# Reading an antibody interface with an Lrp/AsnC family regulator

The target, an Lrp/AsnC family transcriptional regulator from Halobacteria (possibly a single domain): MVTAYVMIKANTANVKQLSDAIHGVDAVESCHIVAGDVDLIAKLTADNPDGILEVVGEELRGLEGVEETQTYLTMSEPAAT

The starting binder, an antibody Fv: VH: QVQLVQSGAEVKKPGSSVKVSCKASGGTIRNQFISWVRQAPGQGLEWMGWIISLIDIINYAQKFQGRVIITADESSNTAYMELNSLKSEDTAVYYCAKKASSNDDPDVIDLNPALGIWGQGTMVTVSS VL: DIVLTQTPLSLPVSLGDQASISCRSSQSLQDSSGNSYLHWYLQKPGQSPKLLIYKASNRASGVPDRFSGSGSGTDFTLKISRVEAEDLGVYFCSQDRSFLTYTFGAGTKLELK

Folding the sequences together gives this model.
């Protein structure tokens, strides 16, 4: 299981409505409004990195109001030792 | 005005661990990325990782993956960095830092460019 | 990883001189909107870094107008029009093009001749 965060630029003034739509996508655990040069951050989980890329490419980028996305996998797992 | 105040200097033996605290005042850490950056004597700055409580995400720089543990406690408004298996090369000043705040909604994340607010630094010396 | 190369590493000056420091990035720091995510910090002896310039050319709050930044993409310059004693220290460039991962230049020490 991998976790990713996706930074999203919106081309709609209705960022809250877009946030709700993004949160409705199954792999999306949460979506938050941002103050800055991007508009939203979404937290995604999937079984593997390819699952993250599929959700971003096939579901998130297809939503009305999404202009751009950038996806980052986290290196958050603690040391096993 | 948000301020970050760090715990005091520490002297450690090789192989031990250190845990540095970073307490925020004048604003919540909830919606803030709290970053950790270190600086060995006479050297440049090195990013170690960050945490944000609101979305429950932690990210470590690859160099520190497996040795660093970053945590946060919203109730005390404090972030922590623990570095394990210390070596002499880990002798450094450790800073916490955050992006400047630009909103007053604790559910809206601040992501202004650059690290605008820095703690005072915590010297960690690793010696036998 | 994005590498930042600063030149010079040491810059001896007299008070009142103009100073110029260069930072070159191994990759473009510019986004689709034309913003370049290159920032400048001053670290005075015994102090934490202080942000001077963000997004290549914007002065942070409280930074005197004798500091100016320029450049875009991969080549960036910090200029000090008239060096004052309080300007001495180490200048770092930094990038956060992904917004959350950071690299830093090696630093330029601004010191008296």

The site is mostly β-strand. It offers aromatic and hydrophobic side chains (Tyr5, Met7, Ile41, Tyr72), accessible backbone along His32 to Ala35, and charges at Lys9, Lys43, Glu68 and, in a loop, Asp37. Binder residues are labelled heavy or light and numbered sequentially along each chain.

All structures and effects here come from computation, with none measured by experiment. Each trial modifies the best design so far, called the reference, and is compared with it.

## Trial 1: heavy Phe33 to Ala

Q: Is the binder predicted to be worse after heavy Phe33 to Ala?

A: Yes, far worse. This CDR-H1 ring only grazes target Ile41, but with alanine, heavy Trp50, Leu54 and Ile55 lose contacts with target Tyr5, His32 and Lys43, respectively. The ring may support the neighbouring CDR-H2 loop.

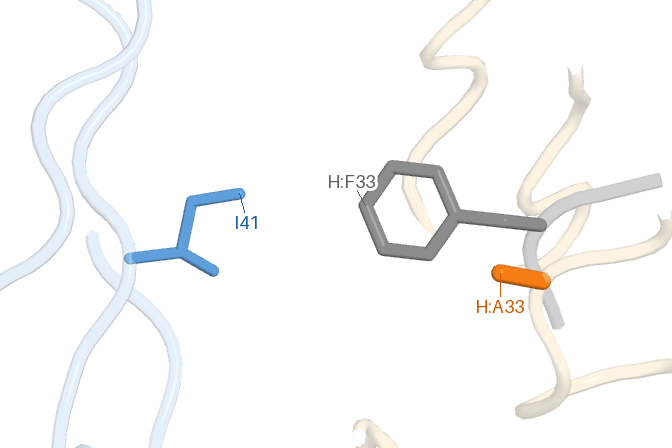
Heavy Phe33 to Ala beside target Ile41, with the old side chain gray, the new one orange and the target blue. Each close-up shows one of several predicted models, with close polar atoms joined by dashes; the description keeps to bonds found in a majority of the models.

## Trial 2: light Phe99 to Gly

Q: How does light Phe99 to Gly affect the modelled bound state?

A: It is stabilised, and this design becomes the reference. The CDR-L3 ring rested against target Met7, Asp37 and Val38. Glycine instead makes a backbone hydrogen bond to target Tyr5, and heavy Asp56 gains a salt bridge to target Lys43. These polar gains apparently outweigh the lost packing, including that of light Ser98 and Leu100.

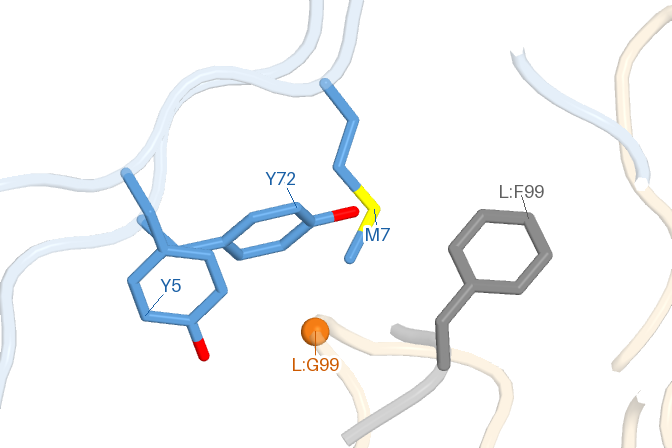
Light Phe99 to Gly near target Tyr5, Met7 and Tyr72, with the old binder laid onto the new pose.

## Trial 3: heavy Asp110 to Tyr

Q: What happens to predicted binding if we go with heavy Asp110 to Tyr?

A: It gets much weaker, and the binder cannot be placed reliably. The aspartate only brushes target Ala35, but its CDR-H3 neighbours, heavy Ile109 and Leu111, hydrogen-bond to the target's backbone. A bulky ring may distort that stretch.

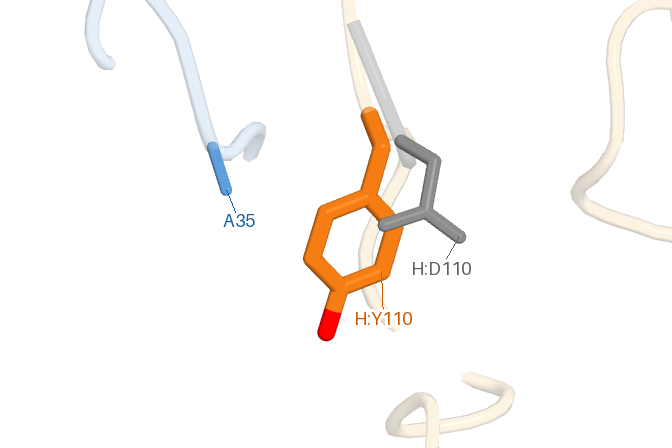
Heavy Asp110 to Tyr, with target Ala35.

## Trial 4: heavy Ile57 to Asp

Q: Is heavy Ile57 to Asp expected to give a better, worse or equivalent binder?

A: A far worse one. This CDR-H2 isoleucine lies against target Tyr5 and Lys43. Aspartate adds a hydrogen bond to the first and a salt bridge to the second, but heavy Ile55 and Asp56 lose their backbone bonds to that lysine. The new pairing probably cannot repay those losses and the cost of stripping water from a charge.

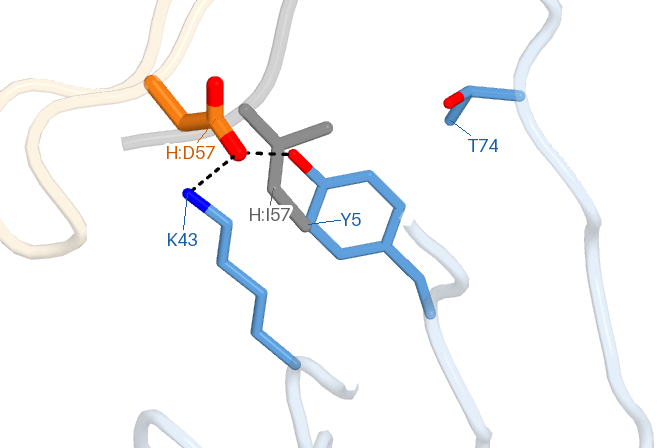
Heavy Ile57 to Asp among target Tyr5, Lys43 and Thr74.

## Trial 5: heavy Ile57 to Phe, light Ser33 to Asn, light Lys55 to Gly

Q: Do these changes together leave a worse predicted binder than the reference?

A: Yes, by a wide margin. The pose shifts, and heavy Phe57 keeps target Tyr5 but leaves Lys43. Light Asn33 drops the serine's hydrogen bond to target Lys9, and light Gly55 removes the salt bridge to target Asp37. Losing these polar anchors is a plausible cause, though no change is tested alone.

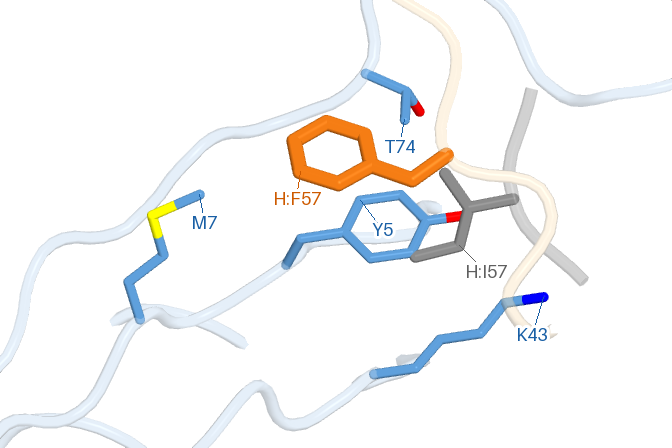
Heavy Ile57 to Phe among target Tyr5, Met7, Lys43 and Thr74.

## Trial 6: heavy Ile57 to Trp

Q: How would you characterise the impact of heavy Ile57 to Trp on the bound state?

A: It is stabilised in the model, giving a new reference. Tryptophan gives up the isoleucine's contact with target Lys43 but spans Tyr5, Met7 and Tyr72. The pose shifts: heavy Phe33 and Trp50 lose contacts, while the backbones of heavy Ile55 and Asp56 bond to target Tyr5. Trial 5 shows similar shifts, so the indole's wider hydrophobic reach, with the light-chain anchors intact, may be the difference.

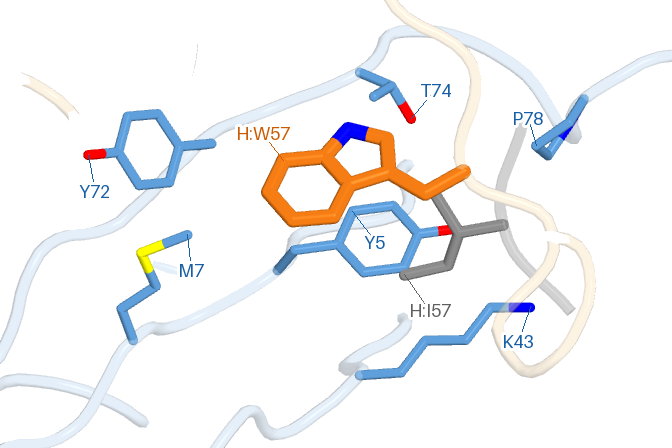
Heavy Ile57 to Trp among target Tyr5, Met7, Lys43 and Tyr72.

## Trial 7: light Ser32 to Thr

Q: What does light Ser32 to Thr do to predicted binding?

A: It is roughly unchanged, so the reference stands. Both hydroxyls hydrogen-bond from CDR-L1 to target Glu68. Threonine adds some packing against that glutamate, to no clear benefit.

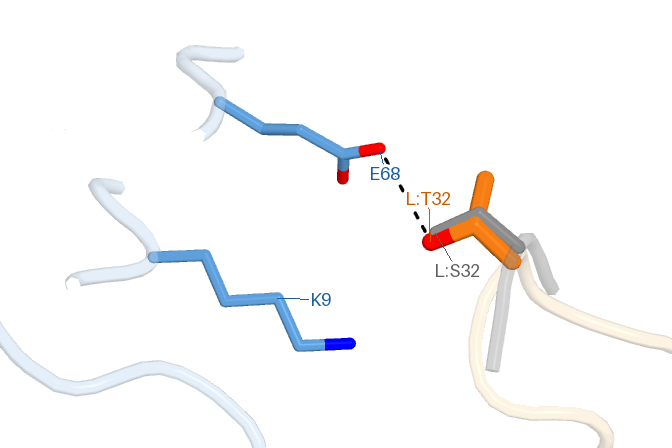
Light Ser32 to Thr beside target Lys9 and Glu68.

## Trial 8: heavy Asp107 to Glu

Q: Evaluate heavy Asp107 to Glu: better, worse or equivalent?

A: Equivalent, by prediction. Either acid sits at the fringe of target His32 and Ile33, so lengthening this CDR-H3 side chain keeps the charge and finds no new partner.

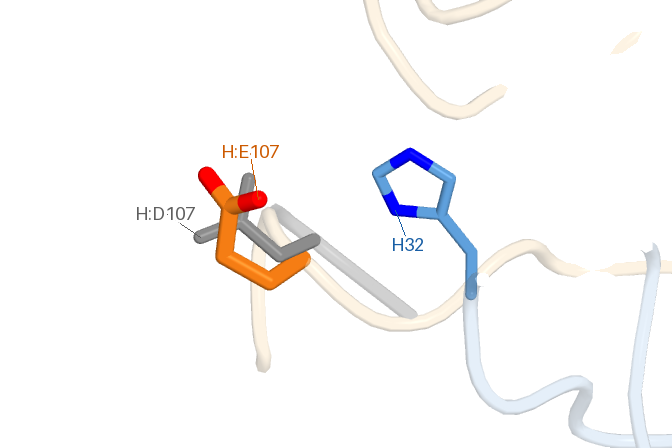
Heavy Asp107 to Glu near target His32.

## Trial 9: light Ser98 to Leu

Q: Is the binder expected to be worse after light Ser98 to Leu?

A: No, about the same. A backbone hydrogen bond from this CDR-L3 position to target Tyr72 disappears, and leucine finds no lasting contact. Light Ser32 gains a bond to target Lys9, which may compensate.

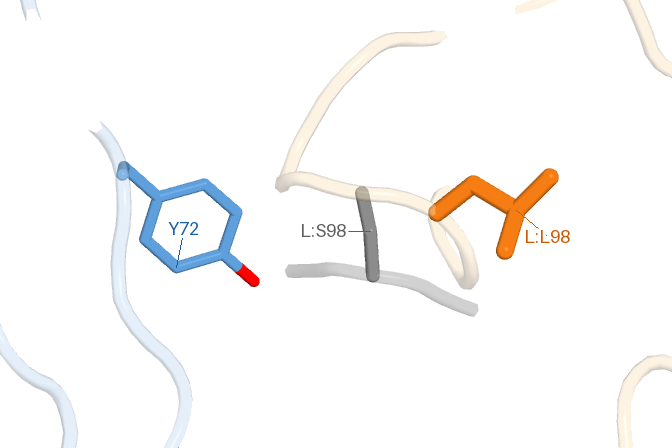
Light Ser98 to Leu near target Tyr72.

## Trial 10: heavy Asp110 to Glu, light Tyr37 to Arg, light Leu100 to Ser

Q: How does the modelled bound state respond to this combination?

A: It is destabilised. Light Tyr37 both hydrogen-bonds to target Asp37 and lies against it, whereas arginine offers a salt bridge. Light Ser100 still meets target Tyr72, though with a smaller side chain, and heavy Glu110 stays marginal to target Ala35. Reduced packing may be the cost, but the changes cannot be separated.

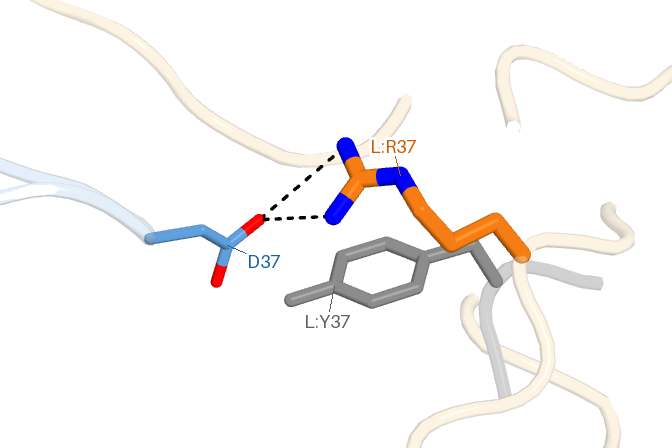
Light Tyr37 to Arg beside target Asp37.

## Trial 11: heavy Ser102 to Ala

Q: What happens to predicted binding with heavy Ser102 to Ala?

A: Nothing really. Both small CDR-H3 side chains just skim target Ala35, suggesting that the hydroxyl contributes little.

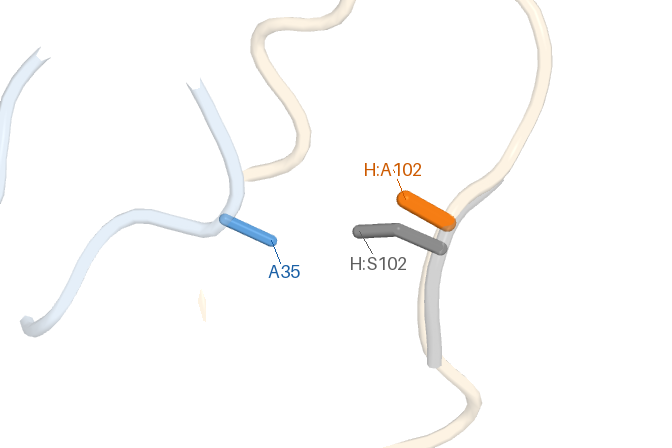
Heavy Ser102 to Ala near target Ala35.

## Trial 12: heavy Leu54 to Ser, heavy Ile109 to Tyr, light Ser32 to Met

Q: Does this set give a better, worse or equivalent predicted binder?

A: A far worse one, with no dependable placement. In the reference, heavy Leu54 and Ile109 both touch target His32, and light Ser32 bonds to target Glu68. Heavy Ile109 also contacts target Ile41 and pairs with the backbone of Ile33 and Ala35. Shrinking the leucine, enlarging the isoleucine or losing the hydroxyl could each contribute.

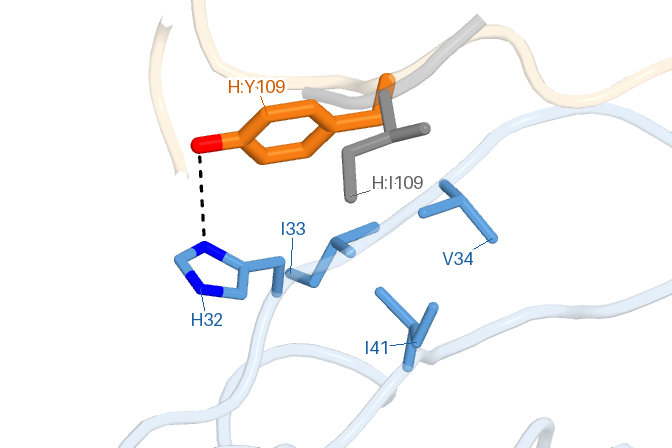
Heavy Ile109 to Tyr with target His32, Ile33, Val34 and Ile41.

## Trial 13: heavy Ile58 to Lys, heavy Ile109 to Tyr, heavy Pro113 to Arg

Q: Is the binder predicted to be worse with these changes?

A: Yes, far worse, and again its position is unresolved. Heavy Ile58 and Pro113 only graze target Pro78 and Asp37, respectively. Heavy Tyr109, shared with trial 12, is the natural suspect, since its ring might crowd the backbone pairing. However, the added charges or lost proline could also matter.

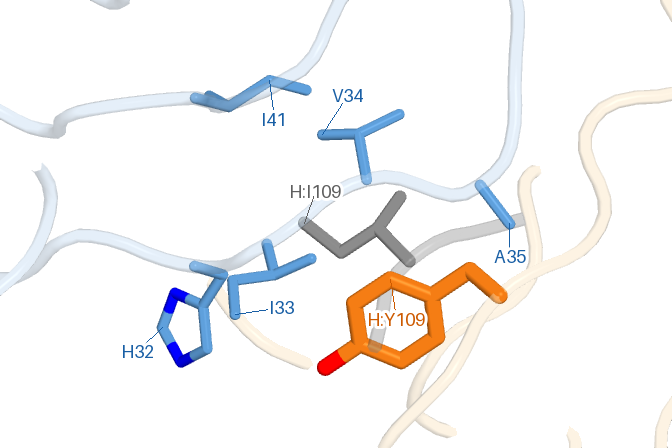
Heavy Ile109 to Tyr, laid onto the earlier design's pose, with target His32 to Ala35 and Ile41.

## Trial 14: heavy Leu54 to Tyr

Q: What is the computed impact of heavy Leu54 to Tyr on the bound state?

A: It is destabilised. Tyrosine still meets target His32, but heavy Asp56 loses its salt bridge to target Lys43, and contact with target Ile41 passes from heavy Ile109 to Ile55. The larger ring may nudge CDR-H2 out of place.

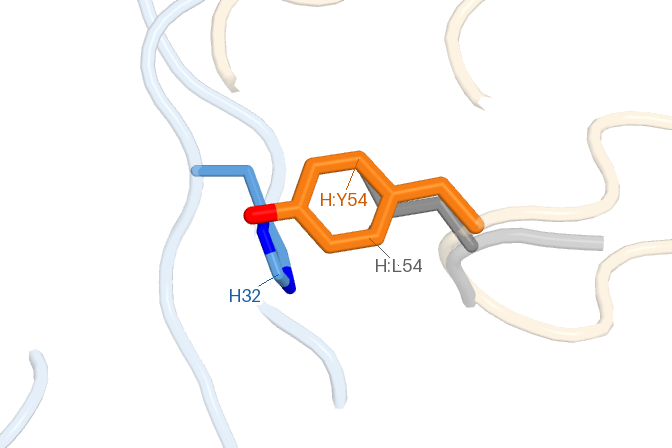
Heavy Leu54 to Tyr beside target His32.

## Trial 15: light Gln30 to Leu, light Gly99 to Phe, light Tyr102 to His

Q: What happens to predicted binding if we take these together?

A: It improves, and this design becomes the reference. Light Gly99 has no stable contact by now, whereas the restored phenylalanine reaches target Met7 and Tyr72. Heavy Asn112 also gains a backbone bond to target Ala35. The ring removed in trial 2 may suit the shifted pose, but it cannot take sole credit: light positions 30 and 102, though without steady target contacts before or after, could act indirectly.

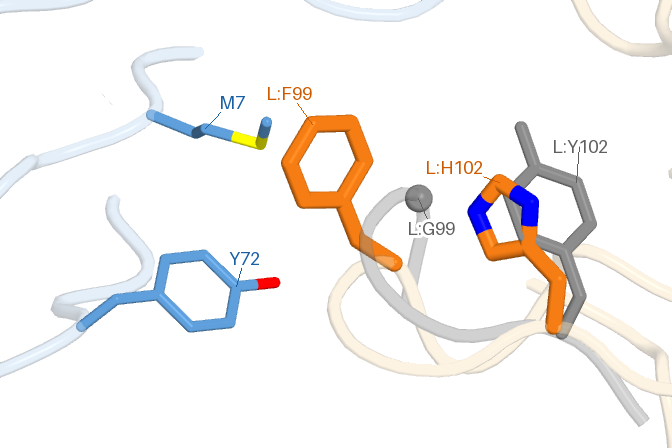
Light Gly99 to Phe and Tyr102 to His, with target Met7 and Tyr72.

## Trial 16: heavy Val108 to Met, light Ser32 to Phe, light Lys55 to Tyr

Q: Evaluate this combination: is the expected binder better, worse or equivalent?

A: Far worse. Heavy Met108 keeps the valine's contacts with target Ile33 to Ala35. Light Phe32 trades a hydrogen bond to target Lys9 for packing against Val38 and Gln70, and light Tyr55 forfeits the salt bridge to target Asp37. Heavy Leu111 also loses its backbone bond to target Ala35. As in trial 5, the polar losses are likely contributors.

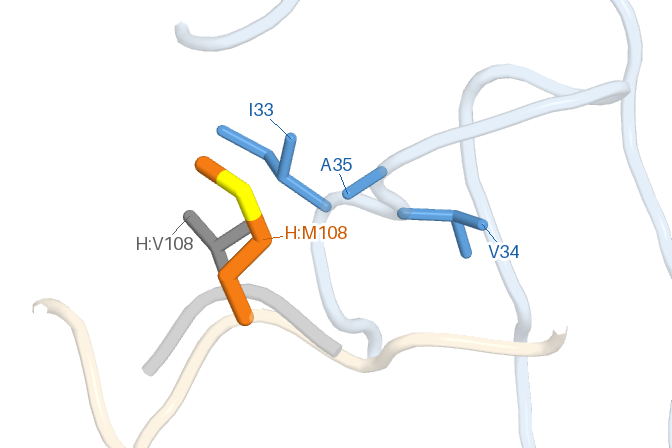
Heavy Val108 to Met along target Ile33, Val34 and Ala35.

## The final design

The best design overall comes from trial 15: VH: QVQLVQSGAEVKKPGSSVKVSCKASGGTIRNQFISWVRQAPGQGLEWMGWIISLIDWINYAQKFQGRVIITADESSNTAYMELNSLKSEDTAVYYCAKKASSNDDPDVIDLNPALGIWGQGTMVTVSS VL: DIVLTQTPLSLPVSLGDQASISCRSSQSLLDSSGNSYLHWYLQKPGQSPKLLIYKASNRASGVPDRFSGSGSGTDFTLKISRVEAEDLGVYFCSQDRSFLTHTFGAGTKLELK

It carries heavy Ile57 to Trp, light Gln30 to Leu and light Tyr102 to His, with light Phe99 back as it began. It is predicted to bind far better than the start, through a confidently modelled interface.

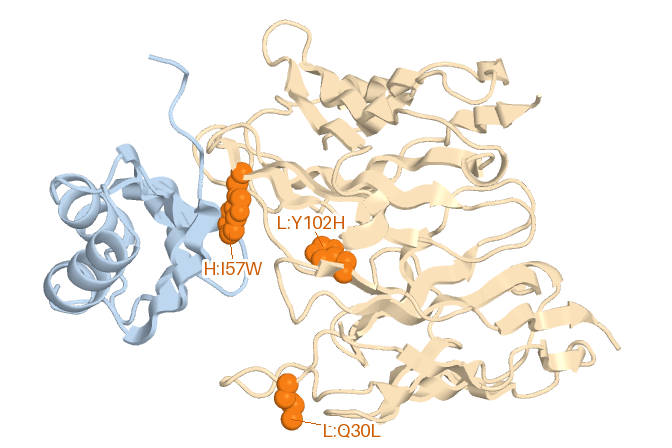
The final complex, with the target pale blue, the binder pale orange and side chains that differ from the start as orange spheres.

## What this target wants

The predictions favor aromatic cover for target Tyr5, Met7 and Tyr72. Heavy Trp57 is the clearest gain, joined by light Phe99 and Leu100, although the value of light Phe99 seems to depend on the pose.

Along target His32 to Ala35, they favor backbone pairing through heavy Ile109, Leu111 and Asn112, with aliphatic packing from heavy Leu54, Ile55, Val108 and Ile109. The best design also keeps its polar partners: heavy Asp56 for target Lys43, light Tyr37 and Lys55 for target Asp37, and a small hydroxyl at light 32 for target Lys9 or Glu68.

They argue against aspartate at heavy 57, tyrosine at heavy 54 or 110, and alanine in place of heavy Phe33. Tyrosine at heavy 109 and replacement of light Lys55 also look risky, though both appear only in combinations. Conservative changes at the fringe make little predicted difference, and a new salt bridge is no guarantee of a gain.